# Mutations in a minibinder against TehB

The target was the tellurite resistance methyltransferase TehB.

Target sequence: MSTDLNSRYGLNPAHSEVIEACRVVAPCSVLDMGCSNGRNALYLSQQGFDVTAVDNNSAAIDMLQQIVNREGIDNIKPQVYDINSAGLSSEYGWIVCTVTLMFLDPGRVEAVIADMQEHTLPGGYNTIVCAMNTDEHPCPVGFPFTLGAGQLREAYGGWELIKYNEDVGTMHNGARLQFATMLARKPE

Starting binder: DPEHYEVRFDLKGGRYVLAVKDKDRYFIEYYDSDSNLIERKELSEDDHLQRLRFFMQDYFELEQ

Co-folded model of the target and the binder:
């Protein structure tokens, strides 16, 4: 089987932070929160993870389900889920949330993060990549939500920050935005 | 600027997409390699945000 399912289906590669985190996180149950059409979910499945892939957008979930069925993949569970609800019903070894929080209801993001933390198994991980809006680097895009300087680091006080930065990044389209990038491990 | 933005997503072959906000109106615009407007759609805020997510997460790696 080709290892480049993303290219075959016209998807971006898995987020580089997810690929890098796989060097640290051993295969486990993983939640891909805000999975869209499955660029991270498909990659994680190929790395041996047991994937639950959730998104508000039912059309995106339907498309991922079609890929899963066509390819005979047995370790991805696509599900429609209202991420703003902050109502996860299972615990995971790793929760991945890339390029997702900035599109949520800003009044709900704190609850969503707390819910992710609560539903991560002890010794498990959270990965977050989210756009920022700071005095030094104002965000040029009107995302519904953006992180302030140090906000994500503070939210993960008590976790081991394996990777954390607030660097200016380049999106696939070449636009330059400041992003908070985190891989954090929950205490045992 | 929260009232106005344009975000460009480069496609293969010099084509591109603009995700546009102009106050309370939202658009997706498709351009060919000569910068001719091929298609413009006005979208609801929710549909526009979903398209912005799509291009940020799920579209082809853009030509450089």
């Amino acid at each position: 089987m080709s290892t480049d399912l993303n290219s075959r289906y016209g998807l971006n590669p898995a987020h580089s932070e997810v690929i890098e985190a796989c060097r640290v996180v051993a295969p486990c149950s993983v939640l891909d929160m805000g999975c869209s059409n499955g660029r991270n979910a498909l990659y994680l499945s190929q790395q041996g993870f047991d994937v639950t892939a959730v998104d508000n957008n039912s059309a995106a979930i339907d498309m991922l389900q079609q890929i899963v069925n066509r390819e005979g993949i047995d370790n991805i569970k696509p599900q429609v889920y209202d991420i703003n609800s902050a109502g996860l019903s299972s615990e995971y070894g790793w929760i991945v949330c890339t390029v997702t929080l900035m599109f949520l209801d800003p009044g709900r993001v704190e609850a969503v993060i707390a819910d992710m933390q609560e539903h991560t198994l002890p010794g498990g991980y959270n990965t977050i990549v989210c756009a920022m809006n700071t005095d030094e680097h104002p965000c040029p895009v009107g995302f519904p939500f953006t992180l302030g300087a140090g906000q994500l680091r503070e939210a993960y006080g008590g976790w081991e920050l394996i990777k954390y930065n607030e660097d200016v990044g380049t999106m696939h389209n070449g636009a330059r935005l400041q992003f908070a990038t985190m891989l954090a491990r929950k205490p045992e | 600027d929260p009232e106005h933005y344009e975000v460009r997503f480069d496609l293969k072959g010099g084509r591109y997409v603009l995700a546009v906000k102009d106050k309370d109106r939202y658009f997706i615009e498709y351009y060919d390699s000569d910068s001719n407007l091929i298609e413009r759609k006005e979208l609801s805020e929710d549909d526009h945000l979903q398209r912005l997510r799509f291009f940020m997460q799920d579209y082809f790696e853009l030509e450089q």

Every structure and every judgment about binding here came from computation, not from experiment.

## Trial 1: glutamate in place of Asp10, glutamate in place of Arg53, leucine in place of Met56

Together, these mutations were predicted to weaken binding. In the parent (the best design so far), the binder's helix carried Arg53, salt-bridged to target Asp55, and Met56, nestled against target Val99, Phe103 and Phe143. Binder Asp10 had no stable contact. The variant could not be placed reliably, so repulsion between its Glu53 and target Asp55 was only a plausible explanation.

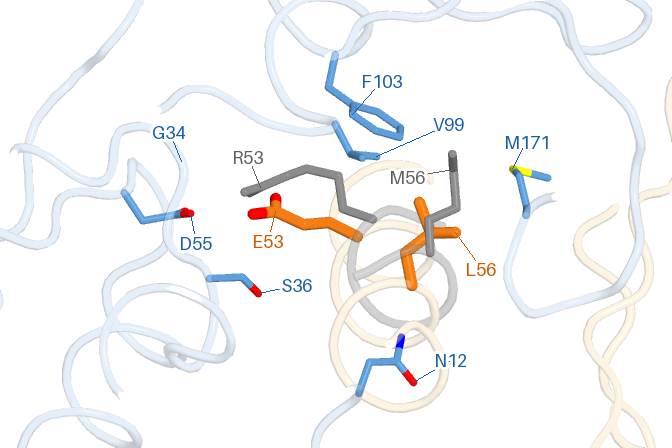
Leucine in place of Met56 and glutamate in place of Arg53, overlaid on the parent's pose, with old side chains gray, new ones orange and target residues, including Asp55, Val99 and Phe103, blue. Throughout, dashed lines are the polar contacts of just the one model drawn; the discussion ignores those that don't recur across predictions.

## Trial 2: tyrosine in place of Arg8, isoleucine in place of Leu62

Predicted binding was about the same, and the parent stayed. On the binder's first strand, Tyr8 rested against target Asn173, where Arg8 had made a backbone hydrogen bond. In the binder's tail, Ile62 reached target Phe179, whereas Leu62 had lacked a steady partner.

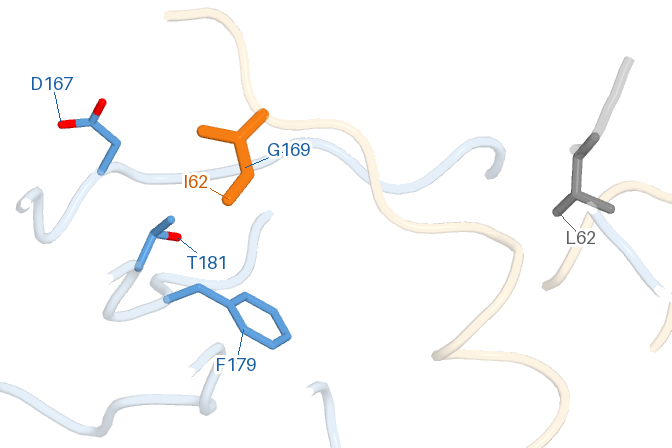
Isoleucine in place of Leu62 near target Gly169 and Phe179, with the parent overlaid on the new pose.

## Trial 3: leucine in place of Met56, isoleucine in place of Glu61

By the model, this variant was less likely to bind. It had no dependable pose to interpret. Binder Glu61 had only brushed target Asn12, so suspicion fell on position 56, where branched leucine might have fitted the hydrophobic patch less well than flexible methionine.

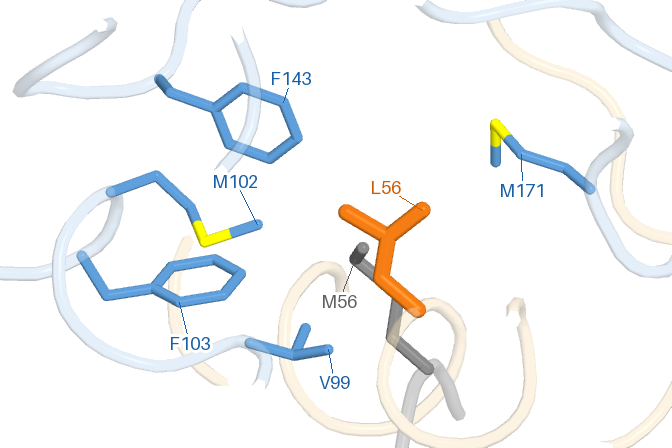
Leucine in place of Met56, with target Val99, Phe103 and Phe143.

## Trial 4: lysine in place of Arg53, asparagine in place of Asp58

This pair was predicted to strengthen binding greatly, and the variant became the parent. Binder Lys53 preserved the salt bridge to target Asp55 and the contact with target Phe103. Further along the helix, Asn58 shed a negative charge, kept the hydrogen bond to target Ser36 and added a backbone bond to target Asn12. Binder Pro2 also settled against target Val141 and Gly142, and binder Phe60 against target Leu177. Neither mutation could be credited alone.

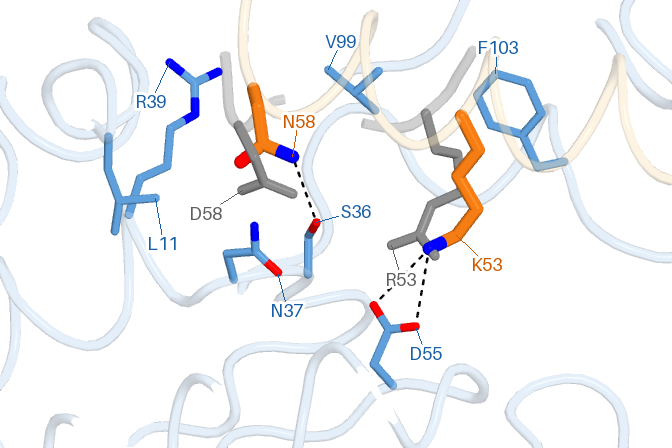
Asparagine in place of Asp58 and lysine in place of Arg53, with target Ser36, Asp55 and Phe103.

## Trial 5: phenylalanine in place of Leu52, histidine in place of Phe55

The model rated this variant far less likely to bind. Binder Phe52 retained leucine's contacts with target Phe103 and Phe143 and reached target Val141, but binder Val7 lost that same valine, and binder Pro2 and Tyr5 left target Gly142. Neither side chain at binder position 55 engaged the target steadily, so any harm there may have involved the binder's own fold.

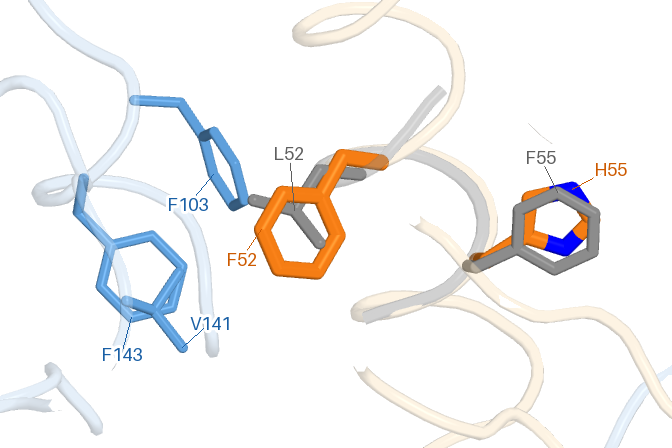
Phenylalanine in place of Leu52 and histidine in place of Phe55, with target Phe103, Val141 and Phe143.

## Trial 6: proline in place of Lys12, lysine in place of Glu39, phenylalanine in place of Leu52

Weaker binding was predicted for this combination. Binder Pro12 lay against target Gly10, which lysine had only grazed, and position 39 remained outside the interface. Binder Phe52 again reached target Val141 as binder Val7 lost it, suggesting competition for that surface, although the contacts did not single out a cause.

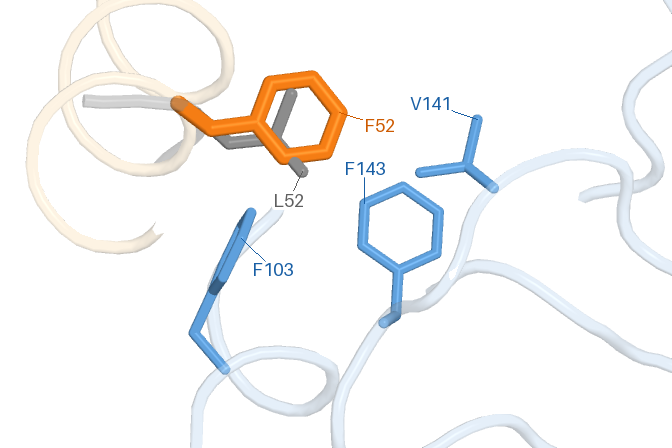
Phenylalanine in place of Leu52, with target Phe103, Val141 and Phe143.

## Trial 7: serine in place of Asp1, isoleucine in place of Phe9, proline in place of Lys12

This variant was more likely to bind, by the model, and all three mutations were carried forward. Their own contacts did not explain the gain: binder Ser1 skimmed target Gly142 as aspartate had, position 9 still had no steady partner, and binder Pro12 only grazed target Gly10, Leu11 and Asn12. Elsewhere, binder Phe54 and Asn58 engaged target Asn37, while binder Val7 lost target Met171 and binder Gln57 lost target Val99. The effect may have been indirect.

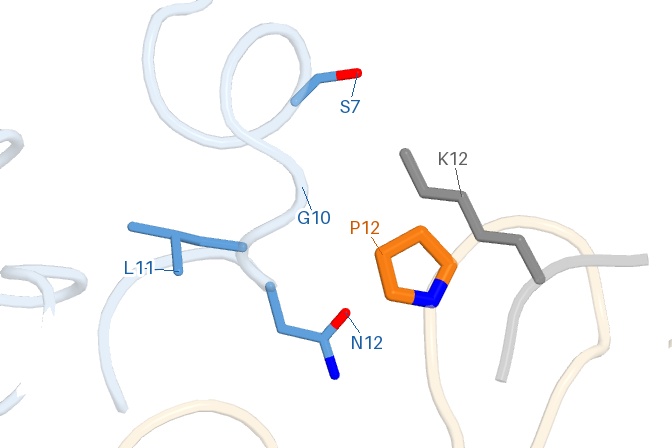
Proline in place of Lys12, with target Ser7, Gly10, Leu11 and Asn12.

## Trial 8: phenylalanine in place of Leu49, proline in place of Lys53, arginine in place of Glu61

These mutations were predicted to weaken binding sharply. Binder Phe49 still met target Pro144, but Pro53 gave up the salt bridge to target Asp55 and may have distorted the binder's helix. In the parent's tail, Glu61 now touched target His15, hydrogen-bonded to target Ser16 and paired with target Arg39. Arginine kept none of this.

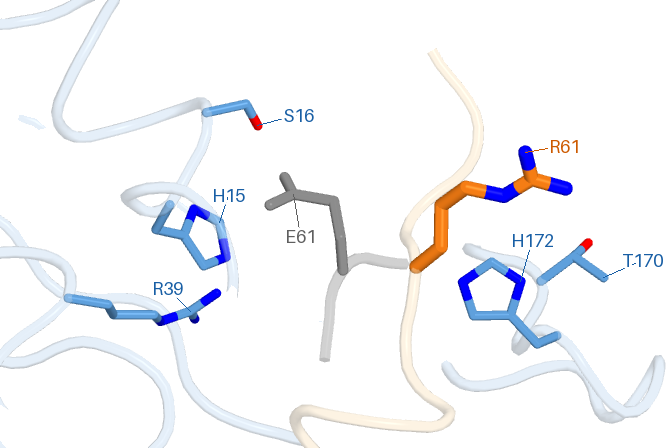
Arginine in place of Glu61, with target His15, Ser16 and Arg39.

## Trial 9: glutamine in place of Pro12, methionine in place of Lys53, aspartate in place of Phe60

Binding became less likely, by the model. Binder Met53 lay against target Thr100 and Phe103 but had no charge to pair with target Asp55. Binder Asp60 traded the ring's packing against target Leu177 and Phe179 for polar contacts, including a salt bridge to target Arg39, which apparently did not cover the losses. Binder position 12 stayed peripheral.

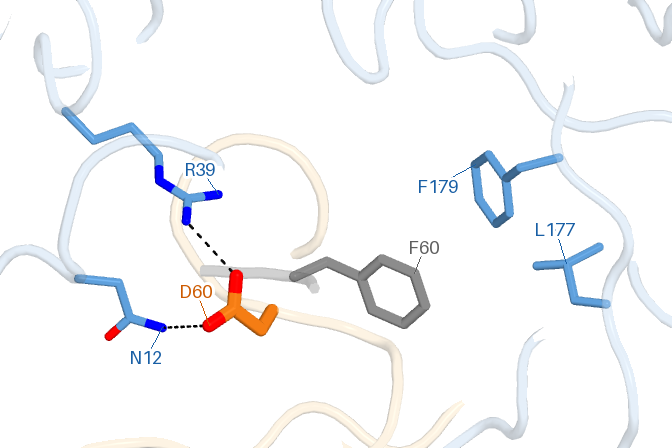
Aspartate in place of Phe60, with target Asn12, Arg39, Leu177 and Phe179.

## Trial 10: lysine in place of Leu49, leucine in place of Met56, glutamate in place of Asn58

The prediction was for much weaker binding, and no trustworthy pose emerged. Charges had been introduced where binder Leu49 met target Pro144 and where binder Asn58 bonded to target Ser36 and Asn37. As in trials 1 and 3, leucine at position 56 coincided with an uncertain pose, though it was never tested alone.

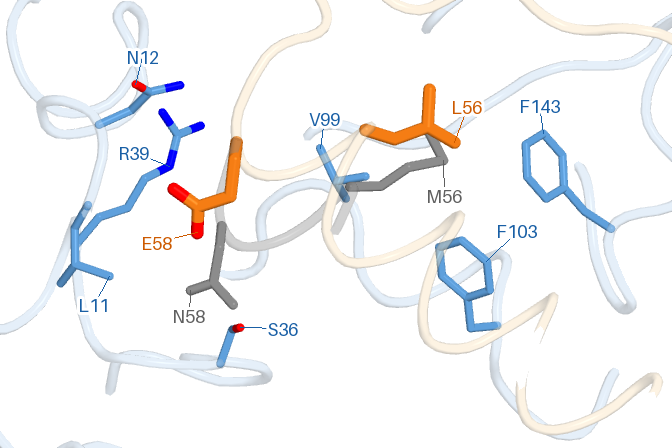
Glutamate in place of Asn58 and leucine in place of Met56, with target Ser36, Val99, Phe103 and Phe143.

## Trial 11: glutamate in place of Pro12, phenylalanine in place of Tyr59

The model judged this variant less likely to bind. Lacking tyrosine's hydroxyl, binder Phe59 stayed on target Asn12 but lost the hydrogen bond to target Gly10's backbone and the packing against target Gly10 and Leu11. Binder Glu12 lost proline's light touch there too, so a looser hold on this target loop was a likely cause.

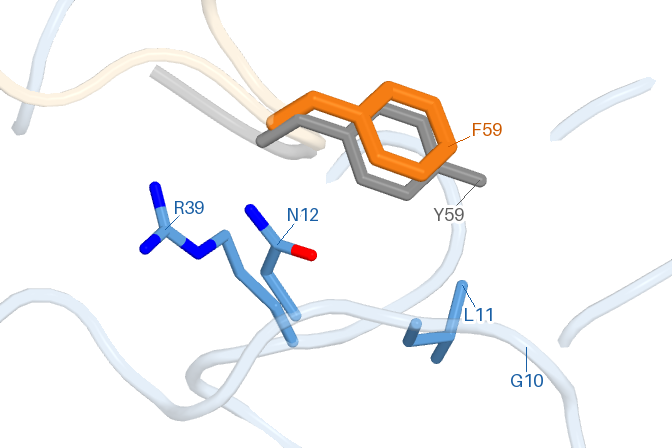
Phenylalanine in place of Tyr59, with target Gly10, Leu11 and Asn12.

## Trial 12: arginine in place of Lys53, lysine in place of Glu61

Predicted binding was essentially unchanged, and the parent was retained. Binder Arg53 maintained the salt bridge to target Asp55. Binder Lys61 abandoned glutamate's contacts with target His15, Ser16 and Arg39, suggesting that they were dispensable or were offset by gains such as a backbone bond between binder Glu63 and target Thr170.

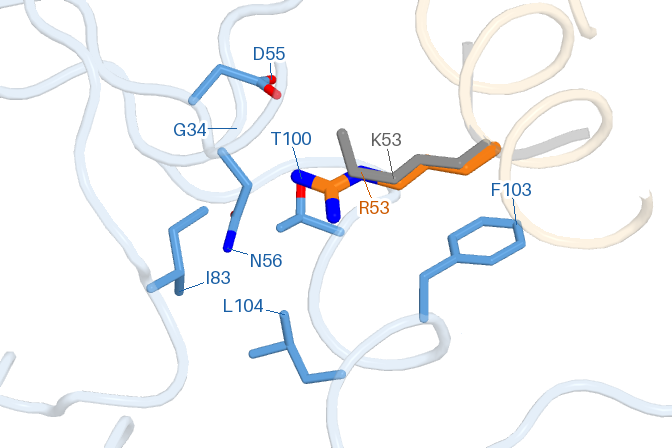
Arginine in place of Lys53, with target Asp55 and Phe103.

## Trial 13: alanine in place of Arg8, asparagine in place of Gln57, tryptophan in place of Phe60

This set was predicted to weaken binding. Binder Gln57 had hydrogen-bonded to target Gly34, Arg39 and Thr100, whereas the shorter asparagine turned to target Val99. Binder Ala8 lost arginine's hydrogen bond to target His172. Binder Trp60 kept phenylalanine's contacts, making it the least obvious cause.

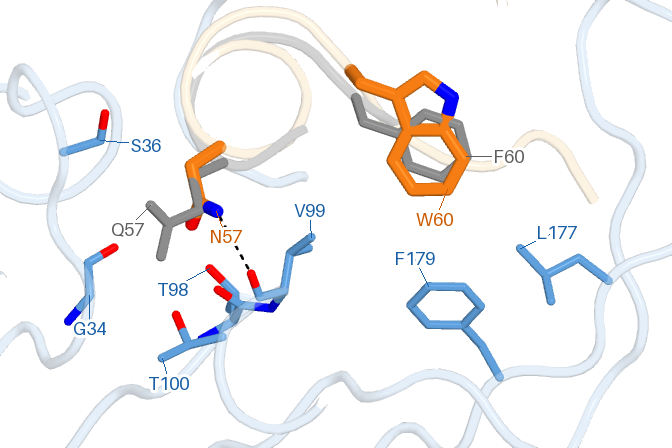
Asparagine in place of Gln57 and tryptophan in place of Phe60, with target Gly34, Val99, Thr100, Leu177 and Phe179.

## Trial 14: histidine in place of Arg8, lysine in place of Arg51, phenylalanine in place of Leu52

By the model, this variant was about as likely to bind as the parent, which stayed. Binder His8 touched target His172 without arginine's hydrogen bond, and position 51 remained uninvolved. Binder Phe52 reached target Val141, this time without binder Val7 losing it, so the larger ring appeared tolerable in this setting.

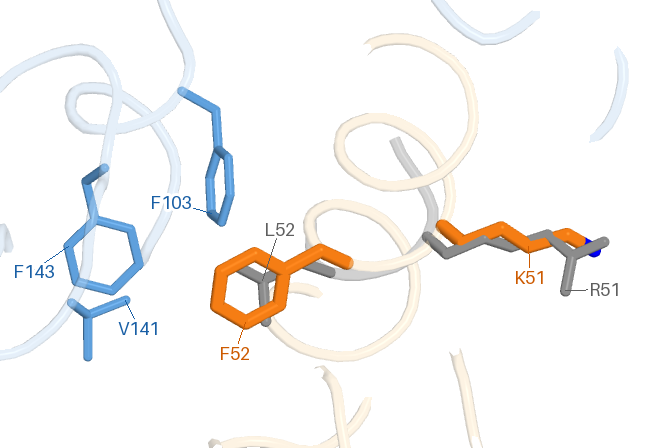
Phenylalanine in place of Leu52 and lysine in place of Arg51, with target Phe103, Val141 and Phe143.

## Trial 15: glutamine in place of Asn58, threonine in place of Tyr59

Binding was predicted to weaken. Binder Gln58 lost asparagine's bonds to target Ser36 and Asn37 and merely brushed target Asn12. Binder Thr59 kept none of tyrosine's hold on target Gly10, Leu11 and Asn12. Polarity alone seemed insufficient at this end of the helix without a suitable length and shape.

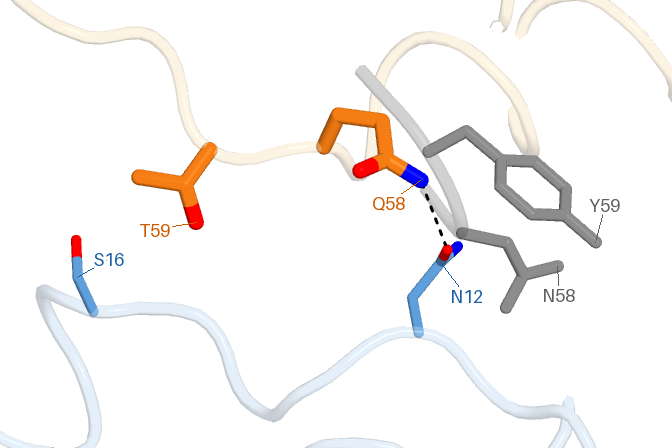
Glutamine in place of Asn58 and threonine in place of Tyr59 near target Asn12 and Ser16, with the parent overlaid on the new pose.

## The final design

The best design came from trial 7 and carried Ser1, Ile9 and Pro12, along with Lys53 and Asn58 from trial 4. By the model, it was far more likely to bind than the starting binder, and its interface was predicted with confidence.

Final binder: SPEHYEVRIDLPGGRYVLAVKDKDRYFIEYYDSDSNLIERKELSEDDHLQRLKFFMQNYFELEQ

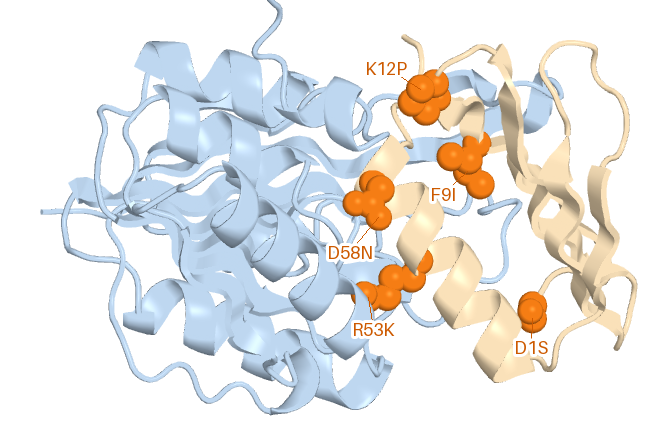
The final complex, with the target pale blue, the binder pale orange and side chains that differ from the start as orange spheres.

## What the predictions favored

Because mutations always came in groups, these preferences were inferred. The binder's helix carried most of the interface. The predictions favored hydrophobic Leu52 and Met56 against target Phe103 and Phe143, with lysine or arginine at 53 facing target Asp55. At the helix's end they favored neutral hydrogen-bonding side chains: Gln57 for target Gly34 and Thr100, Asn58 for target Ser36 and Asn37, and Tyr59 for target Gly10. An aromatic residue at binder position 60 covered target Leu177 and Phe179, while binder Pro2, Tyr5 and Val7 gathered around target Val141.

The binder changes to avoid, seen only in variants with weaker predicted binding, included leucine at 56, loss of the positive charge at 53, histidine at 55, a shorter side chain at 57, a longer one at 58, replacement of Tyr59 and aspartate at 60.